# Editing a nanobody against a DUF2384 domain-containing protein

The target was a DUF2384 domain-containing protein from Hyphomicrobiales.

Target sequence: MKTLLNRLSIATGIGDNAPDEPGARVGYRLARMSKAARQRAEALRRIAIEDLGSSERADRWLSERVPFLGHRRPIDMMHTRKGTAAVEHTLFNMRHGIYS

Starting nanobody, numbered sequentially rather than by an antibody scheme: QVQLVETGGGLVQPGGSLRLSCTASGFDSGLGPLTWYRQAPGKQRELVAVIQVTLNITNYTDSVRGRFTISRDNTKNMVYLQMNSLKPEDTAVYYCNVWHSDSWGQGTQVTVSS

Backbone model:
């Protein structure tokens, strides 16, 4: 029983308890980042708020699957430097009308 | 405050080359993307080139692709634009910027004429 449950947890990511509601998901992820990653992620969230017009719109975008990020949720990848840079560049491209 | 200083502009004949330099200070180094823009008389400022070193991305507007090369020295907070095969339509004031900075430098004039 334990081995089957462990295999299901590993294979499906069942151990990830991030909330579905965008603001709650963003808060949950930020709270679990290292200090350095959180500082970068919070700075980028402020940029998203400015670009998208509100914290609600920013958190929605950060929590939805984005095609240009391989259908990943931006907030789920912002714990790393490369992930944060990829999200930032996506916002840059959106601002400049670049979709490649 | 972010401060940007562009240098390296000048007068050059068609087909010539120039190398622009940008010193950026007053912000955390290593942030990207970093950009060059240009503004010709009577026109809107336009994106020319962008570099994001962390992602190994460079990109260019179509009119300069293959002629211009953007590069960065992260250890010195320097951004460069190598401009080859210059054309009269490249005549403009060139500006560098750190993305999301509201501050702009004076720019550097590039004039391409015979």
């Amino acid at each position: 029983m334990k081995t089957l449950l462990n295999r299901l947890s590993i294979a499906t990511g069942i151990g990830d308890n991030a909330p579905d509601e965008p603001g709650a998901r963003v808060g949950y992820r930020l709270a679990r980042m290292s200090k350095a990653a959180r500082q970068r992620a919070e700075a980028l969230r402020r940029i998203a708020i400015e670009d998208l017009g509100s914290s609600e719109r920013a958190d929605r975008w950060l929590s939805e699957r984005v095609p240009f990020l391989g259908h990943r949720r931006p907030i789920d990848m912002m714990h790393t430097r490369k992930g944060t840079a990829a999200v930032e560049h996506t916002l840059f491209n959106m601002r400049h009308g670049i979709y490649s | 405050q972010v401060q940007l200083v562009e240098t390296g502009g000048g007068l050059v004949q068609p087909g010539g080359s120039l190398r622009l330099s940008c010193t950026a200070s007053g912000f955390d180094s290593g942030l990207g993307p970093l950009t060059w823009y240009r503004q010709a008389p009577g026109k809107q400022r336009e994106l020319v080139a962008v570099i994001q070193v962390t992602l190994n991305i460079t990109n260019y507007t179509d009119s300069v692709r293959g002629r211009f090369t953007i590069s960065r020295d992260n250890t010195k907070n320097m951004v460069y634009l190598q401009m080859n095969s210059l054309k009269p339509e490249d005549t403009a004031v060139y500006y560098c910027n750190v993305w999301h900075s509201d501050s702009w430098g004076q720019g550097t004039q590039v004039t391409v004429s015979s």

All structures, and the consequences of every edit, were predicted by computation rather than measured.

## L55E and I57L

The double mutant L55E and I57L came out behind the starting design, the first baseline, in the prediction. In the binder's CDR2, L55 had rested against target residues A85, A86 and H89, and I57 against H89. The mutant could not be placed reliably, so its contacts were unknown. A charged glutamate plausibly suited the alanine surface less well than leucine, although the two edits were not separated. Neither was kept.

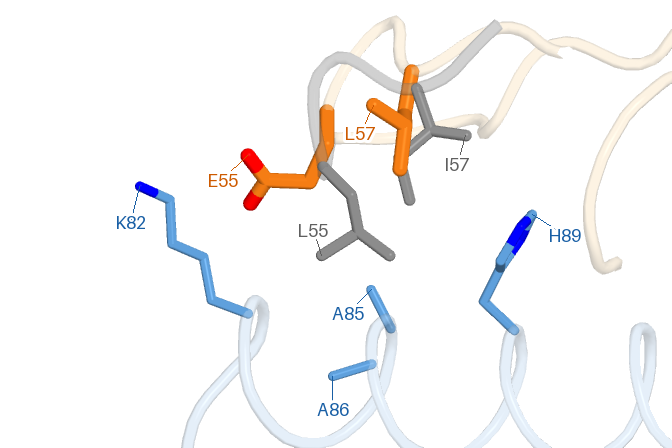
L55E and I57L laid onto the earlier pose near target A85, A86 and H89, with old side chains gray, new ones orange and target residues blue. Each close-up shows one of several predicted models, with close polar atoms joined by dashes; the discussion ignores those that don't recur across predictions.

## T54N

The CDR2 edit T54N was predicted to be deleterious. Threonine had lain against target K82 and A85, whereas asparagine yielded no dependable model of the complex. The exchange replaced a branched, methyl-bearing side chain with a more polar amide, suggesting that nonpolar contact mattered here. The starting design remained the baseline.

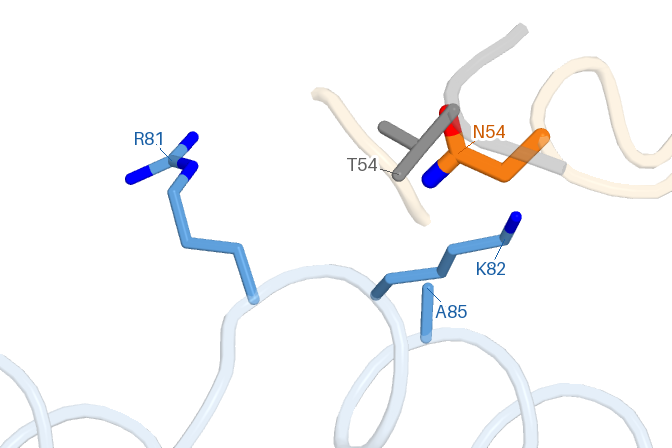
T54N beside target R81, K82 and A85.

## P33M and W99F

Together, P33M in CDR1 and W99F in CDR3 came out far ahead in the prediction. Proline had touched target E88 and F92; methionine retained both, reached H89 and formed a backbone hydrogen bond to E88. Unlike proline, methionine has a backbone NH to donate, which may explain that bond. Phenylalanine met the same target residues as tryptophan: I47, E88, L91, F92 and R95.

Elsewhere, binder L31 gained contact with target L44 and E88, and binder Q52 with target A85, while binder L55 lost target H89. The credit could not be divided between the edits, and both entered the baseline.

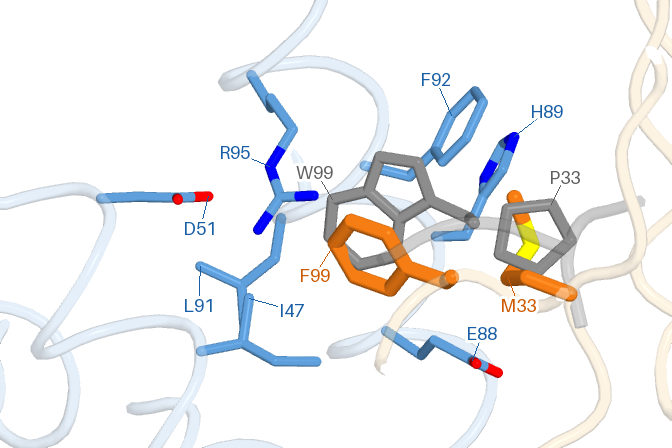
P33M and W99F among target I47, E88, H89, L91, F92 and R95.

## M33A and I57L

Combining M33A with I57L was expected to reduce affinity sharply. Alanine only grazed target E88, where methionine had spanned E88, H89 and F92, and binder F99 lost target L91. Leucine at binder position 57 still met target H89. New contacts from binder N59 to target N93 and I98 did not compensate. Shortening the methionine seemed the likelier cause, and both edits were discarded.

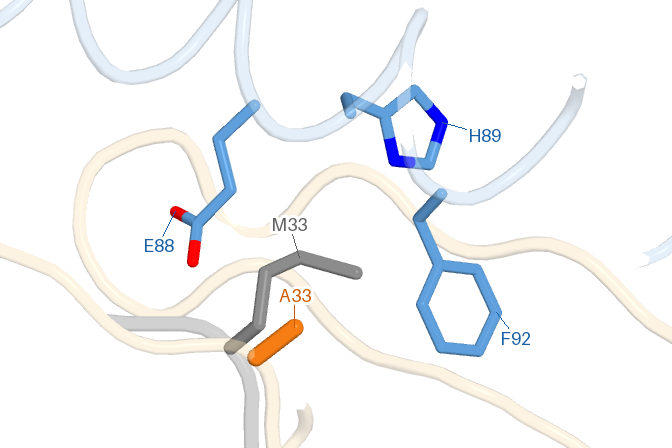
M33A facing target E88, H89 and F92.

## H100G

H100G, in CDR3, was predicted to be beneficial. This histidine had hydrogen-bonded to target E50, D51 and R95 in the starting design, but in the baseline it merely leaned on I47. Glycine hardly reached that residue, while binder L31 gained contact with target A43. Removing a bulky group that had lost its polar partners may have let the loops settle more comfortably. The edit was carried forward.

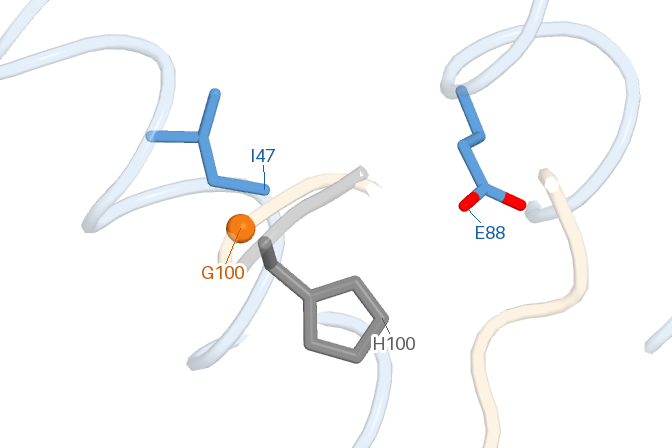
H100G near target I47 and E88.

## L55D and F99I

The mutant carrying L55D and F99I fell far behind in the prediction. Binder L55 had covered target A85, and binder F99 had occupied the patch around target I47, L91 and F92. No trustworthy arrangement emerged for the mutant. A carboxylate beside alanine, the loss of a broad aromatic face, or both could have been responsible. The baseline was unchanged.

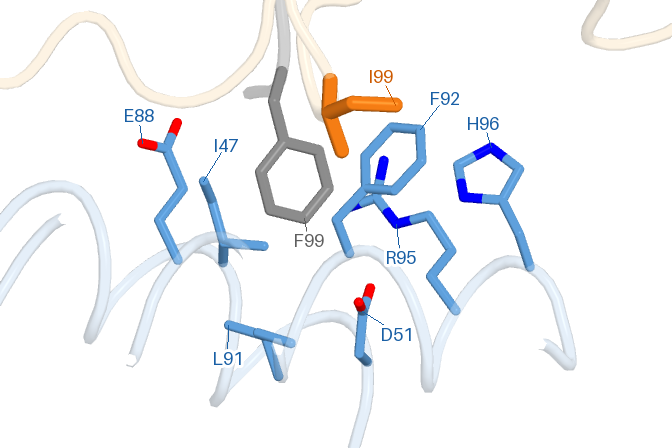
F99I laid onto the earlier pose, with target I47, E88, L91, F92 and R95.

## L31S and F99L

L31S with F99L was predicted to be strongly deleterious. In CDR1, L31 had nestled among target R40, A43, L44 and E88, while binder F99 had covered the adjoining patch. The mutant's position was too uncertain to assign contacts. Both edits removed nonpolar surface, a reasonable explanation for the setback, and neither was retained.

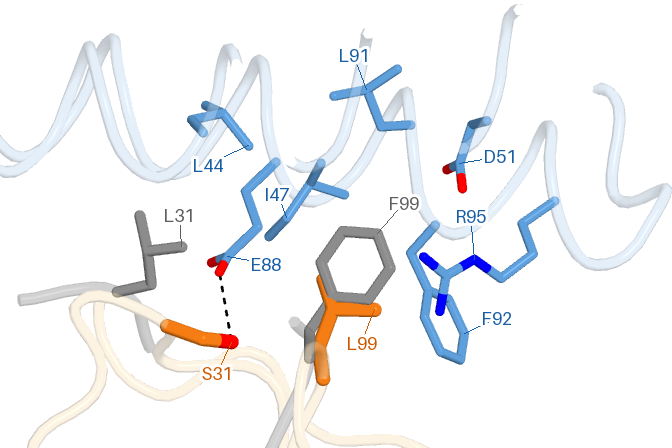
L31S and F99L with target L44, I47, E88, L91 and F92.

## L31F and M33A

The pairing of L31F and M33A came out far behind the baseline in the prediction and was dropped. It gave no reliable complex. Phenylalanine may have been too bulky for the space that leucine had filled beside target A43 and L44. However, alanine probably also forfeited methionine's reach to target H89 and F92, as in the earlier M33A mutant, so the ring's own effect remained unclear.

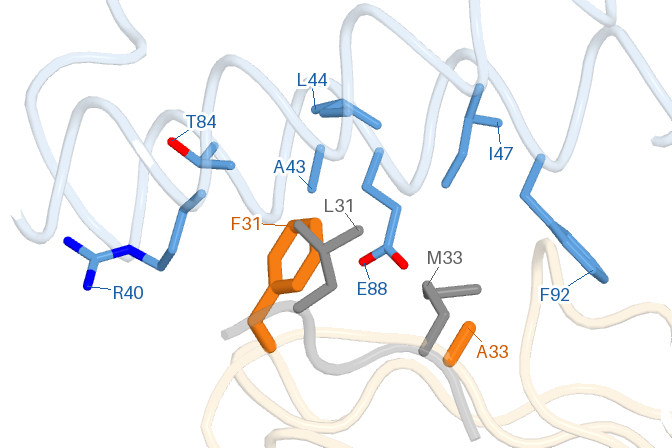
L31F and M33A near target R40, A43, L44, E88 and F92.

## L31H and L55I

L31H and L55I together were expected to reduce affinity greatly. The binder shifted on the target, and histidine kept only target R40 of leucine's partners, losing A43, L44 and E88. The backbone hydrogen bond between binder D28 and target Q39 also disappeared. Isoleucine at binder position 55 touched target K82 and H89 as well as A85, so the losses pointed toward the polar ring in CDR1 without isolating it. The baseline stood.

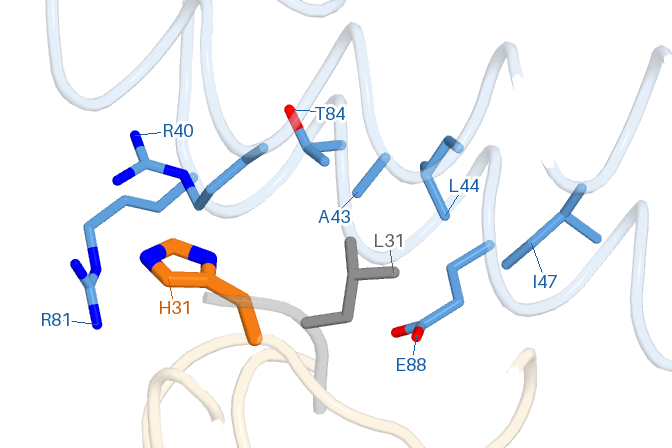
L31H among target R40, A43, L44 and E88.

## Q52N and T54V

The CDR2 edits Q52N and T54V came out ahead in the prediction. Glutamine had touched target A85 and hydrogen-bonded to E88; the shorter asparagine instead bonded to the backbone of A85 and to H89. Valine kept threonine's contacts with target R81, K82 and A85, exchanging a hydroxyl for a methyl within a similar shape. A preference for nonpolar contact there would agree with the T54N result, but the rearranged hydrogen bonds could equally have supplied the gain. Both edits joined the baseline.

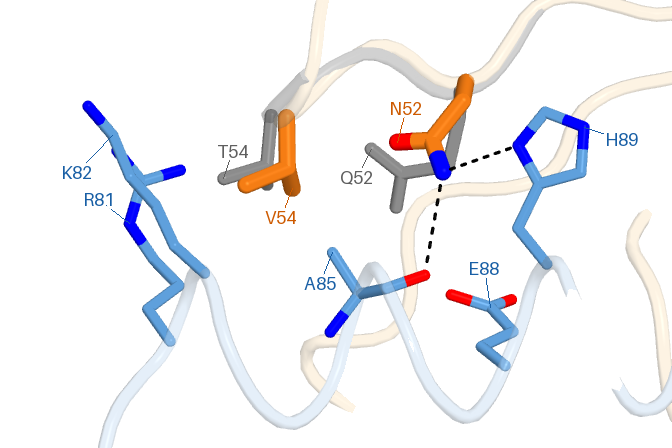
Q52N and T54V beside target R81, K82, A85, E88 and H89.

## D28N and F99W

D28N in CDR1, combined with the reversion F99W, was predicted to be deleterious. Binder position 28 lost its backbone hydrogen bond to target Q39 and found no lasting partner. Tryptophan retained all of phenylalanine's contacts and added target H96, so a wider reach did not ensure a better result. The lost bond or a poorer fit of the larger ring may have been at fault. Neither edit was adopted.

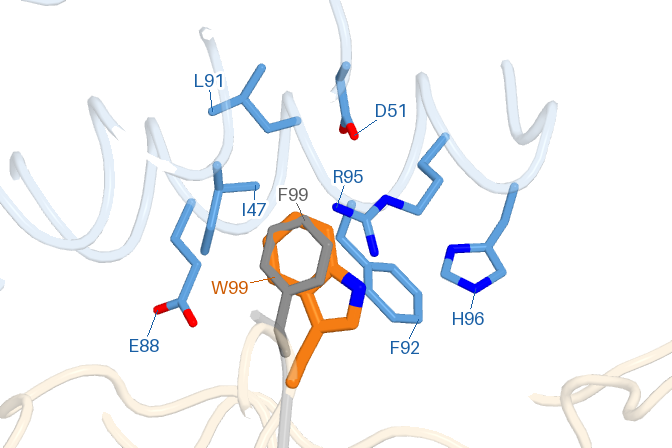
F99W against target I47, E88, L91, F92, R95 and H96.

## S29T

The CDR1 edit S29T was predicted to be roughly neutral. Serine had skimmed target Q39, R40 and A43, and threonine sat more firmly against A43. That small contact apparently added little, and serine stayed in the baseline.

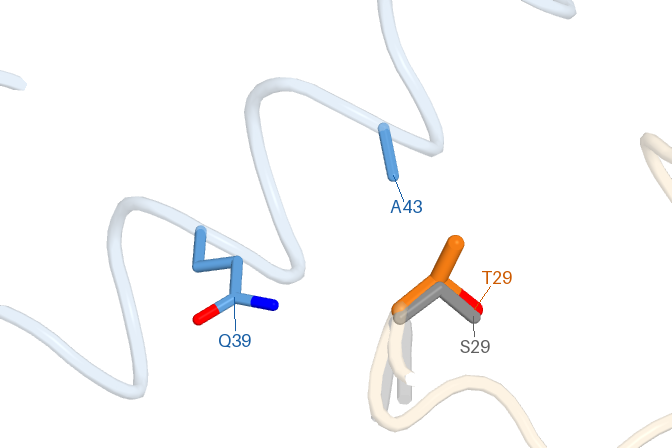
S29T next to target Q39 and A43.

## L55W and F99V

With L55W and F99V, the design came out behind in the prediction. Tryptophan preserved leucine's contacts with target K82, A85 and A86 and added a hydrogen bond to the K82 backbone. Valine, however, scarcely reached target I47 and E88 and lost L91, F92 and R95. Uncovering that patch probably outweighed anything gained in CDR2, and the pair was set aside.

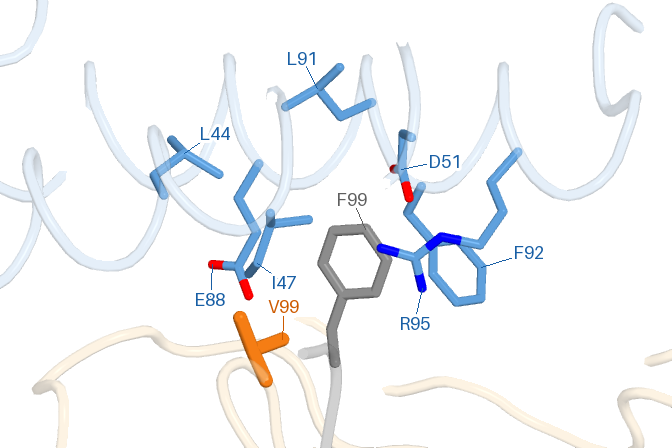
F99V with target I47, E88, L91, F92 and R95.

## G30S and N52Y

G30S together with N52Y was expected to reduce affinity substantially. Binder G30 had only brushed target R40, whereas binder N52 had hydrogen-bonded to target A85 and H89. The mutant could not be positioned with confidence. Tyrosine was unlikely to reproduce the short amide's geometry, though replacing glycine might also have strained CDR1. Both edits were rejected.

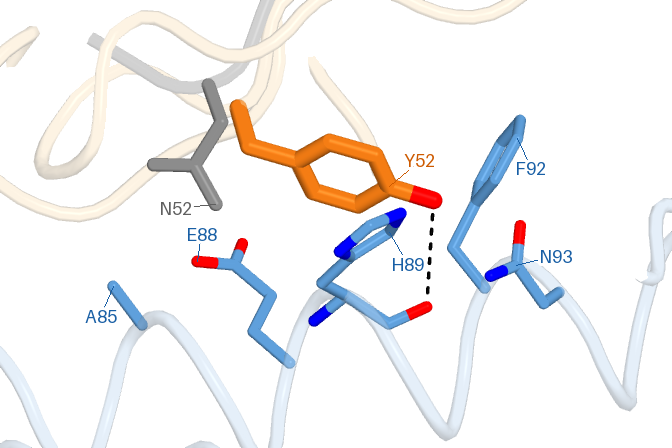
N52Y near target A85, E88, H89 and F92.

## D28N and N52D

The edits D28N and N52D were predicted to be highly deleterious and were not kept. This time binder N28 preserved the backbone bond to target Q39. Aspartate at binder position 52 lost the hydrogen bonds to target A85 and H89, and binder L55 lost target A86. Aspartate resembles asparagine in shape, but its charged side chain cannot donate a hydrogen bond to a backbone carbonyl, making N52D the more probable cause.

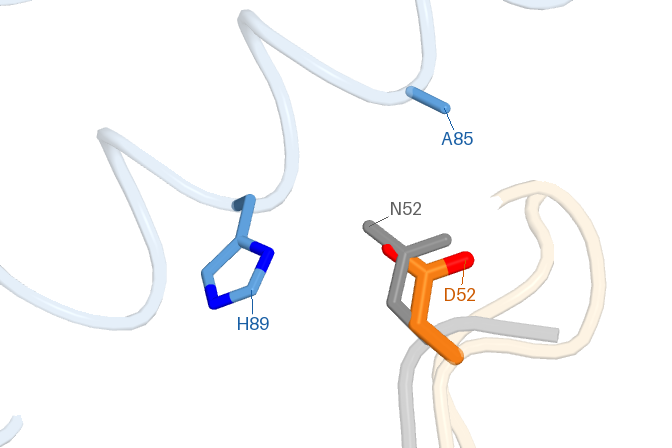
N52D facing target A85 and H89.

## D28E and F99L

D28E with F99L ended up behind the baseline in the prediction. Glutamate made no persistent contact, giving up the backbone bond to target Q39. Leucine held target I47, F92 and R95 but lost E88 and L91, while binder L31 lost target A43. Thinner contact in either loop could have explained the result, and the baseline was retained.

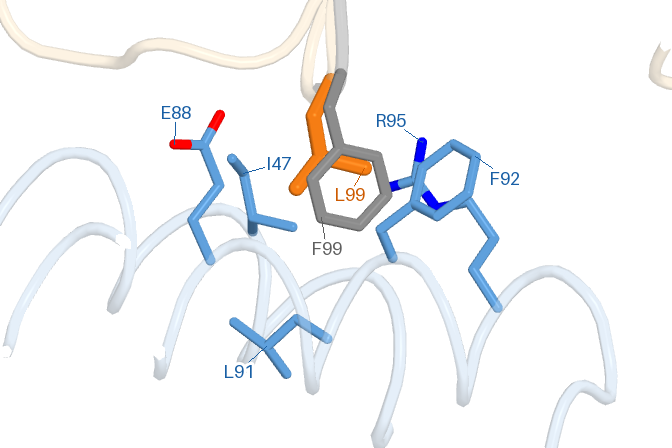
F99L, with the old binder laid onto the new pose, near target I47, E88, L91, F92 and R95.

## The resulting design and the target's preferences

The best design carried P33M, Q52N, T54V, W99F and H100G. It came out far ahead of the start in the prediction, with a confidently modelled interface.

Final sequence: QVQLVETGGGLVQPGGSLRLSCTASGFDSGLGMLTWYRQAPGKQRELVAVINVVLNITNYTDSVRGRFTISRDNTKNMVYLQMNSLKPEDTAVYYCNVFGSDSWGQGTQVTVSS

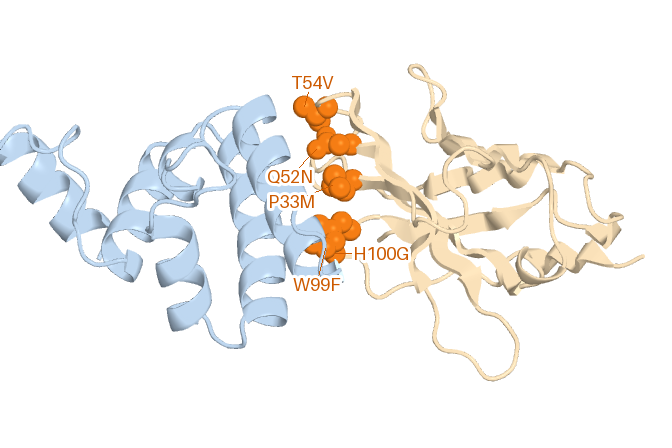
The final complex, with the target pale blue, the binder pale orange and side chains that differ from the start as orange spheres.

On this largely helical site, the predictions favored well-fitted nonpolar side chains on all three binder loops. Leucine at 31 lay against target A43 and L44, methionine at 33 spanned target E88, H89 and F92, and phenylalanine at 99 covered target I47, L91 and F92. Valine at 54 and leucine at 55 gathered around target K82 and A85. Binder T35, Y37, L47 and V50 completed the surface over target F92 and H96, but were never varied.

The predictions also favored a short, neutral amide at binder position 52, able to bond to target A85 and H89, and glycine over histidine at 100. Backbone hydrogen bonds linked binder positions 32 and 33 to target E88, and position 28 to target Q39.

They disfavored asparagine at binder position 54, along with mutants that truncated 33, replaced L31 with a polar or aromatic residue, put aspartate or tyrosine at 52, introduced an acid at 55, or exchanged F99 for an aliphatic residue or tryptophan. Apart from T54N, these cautions came from paired edits, so each applied more firmly to the combination than to a single position.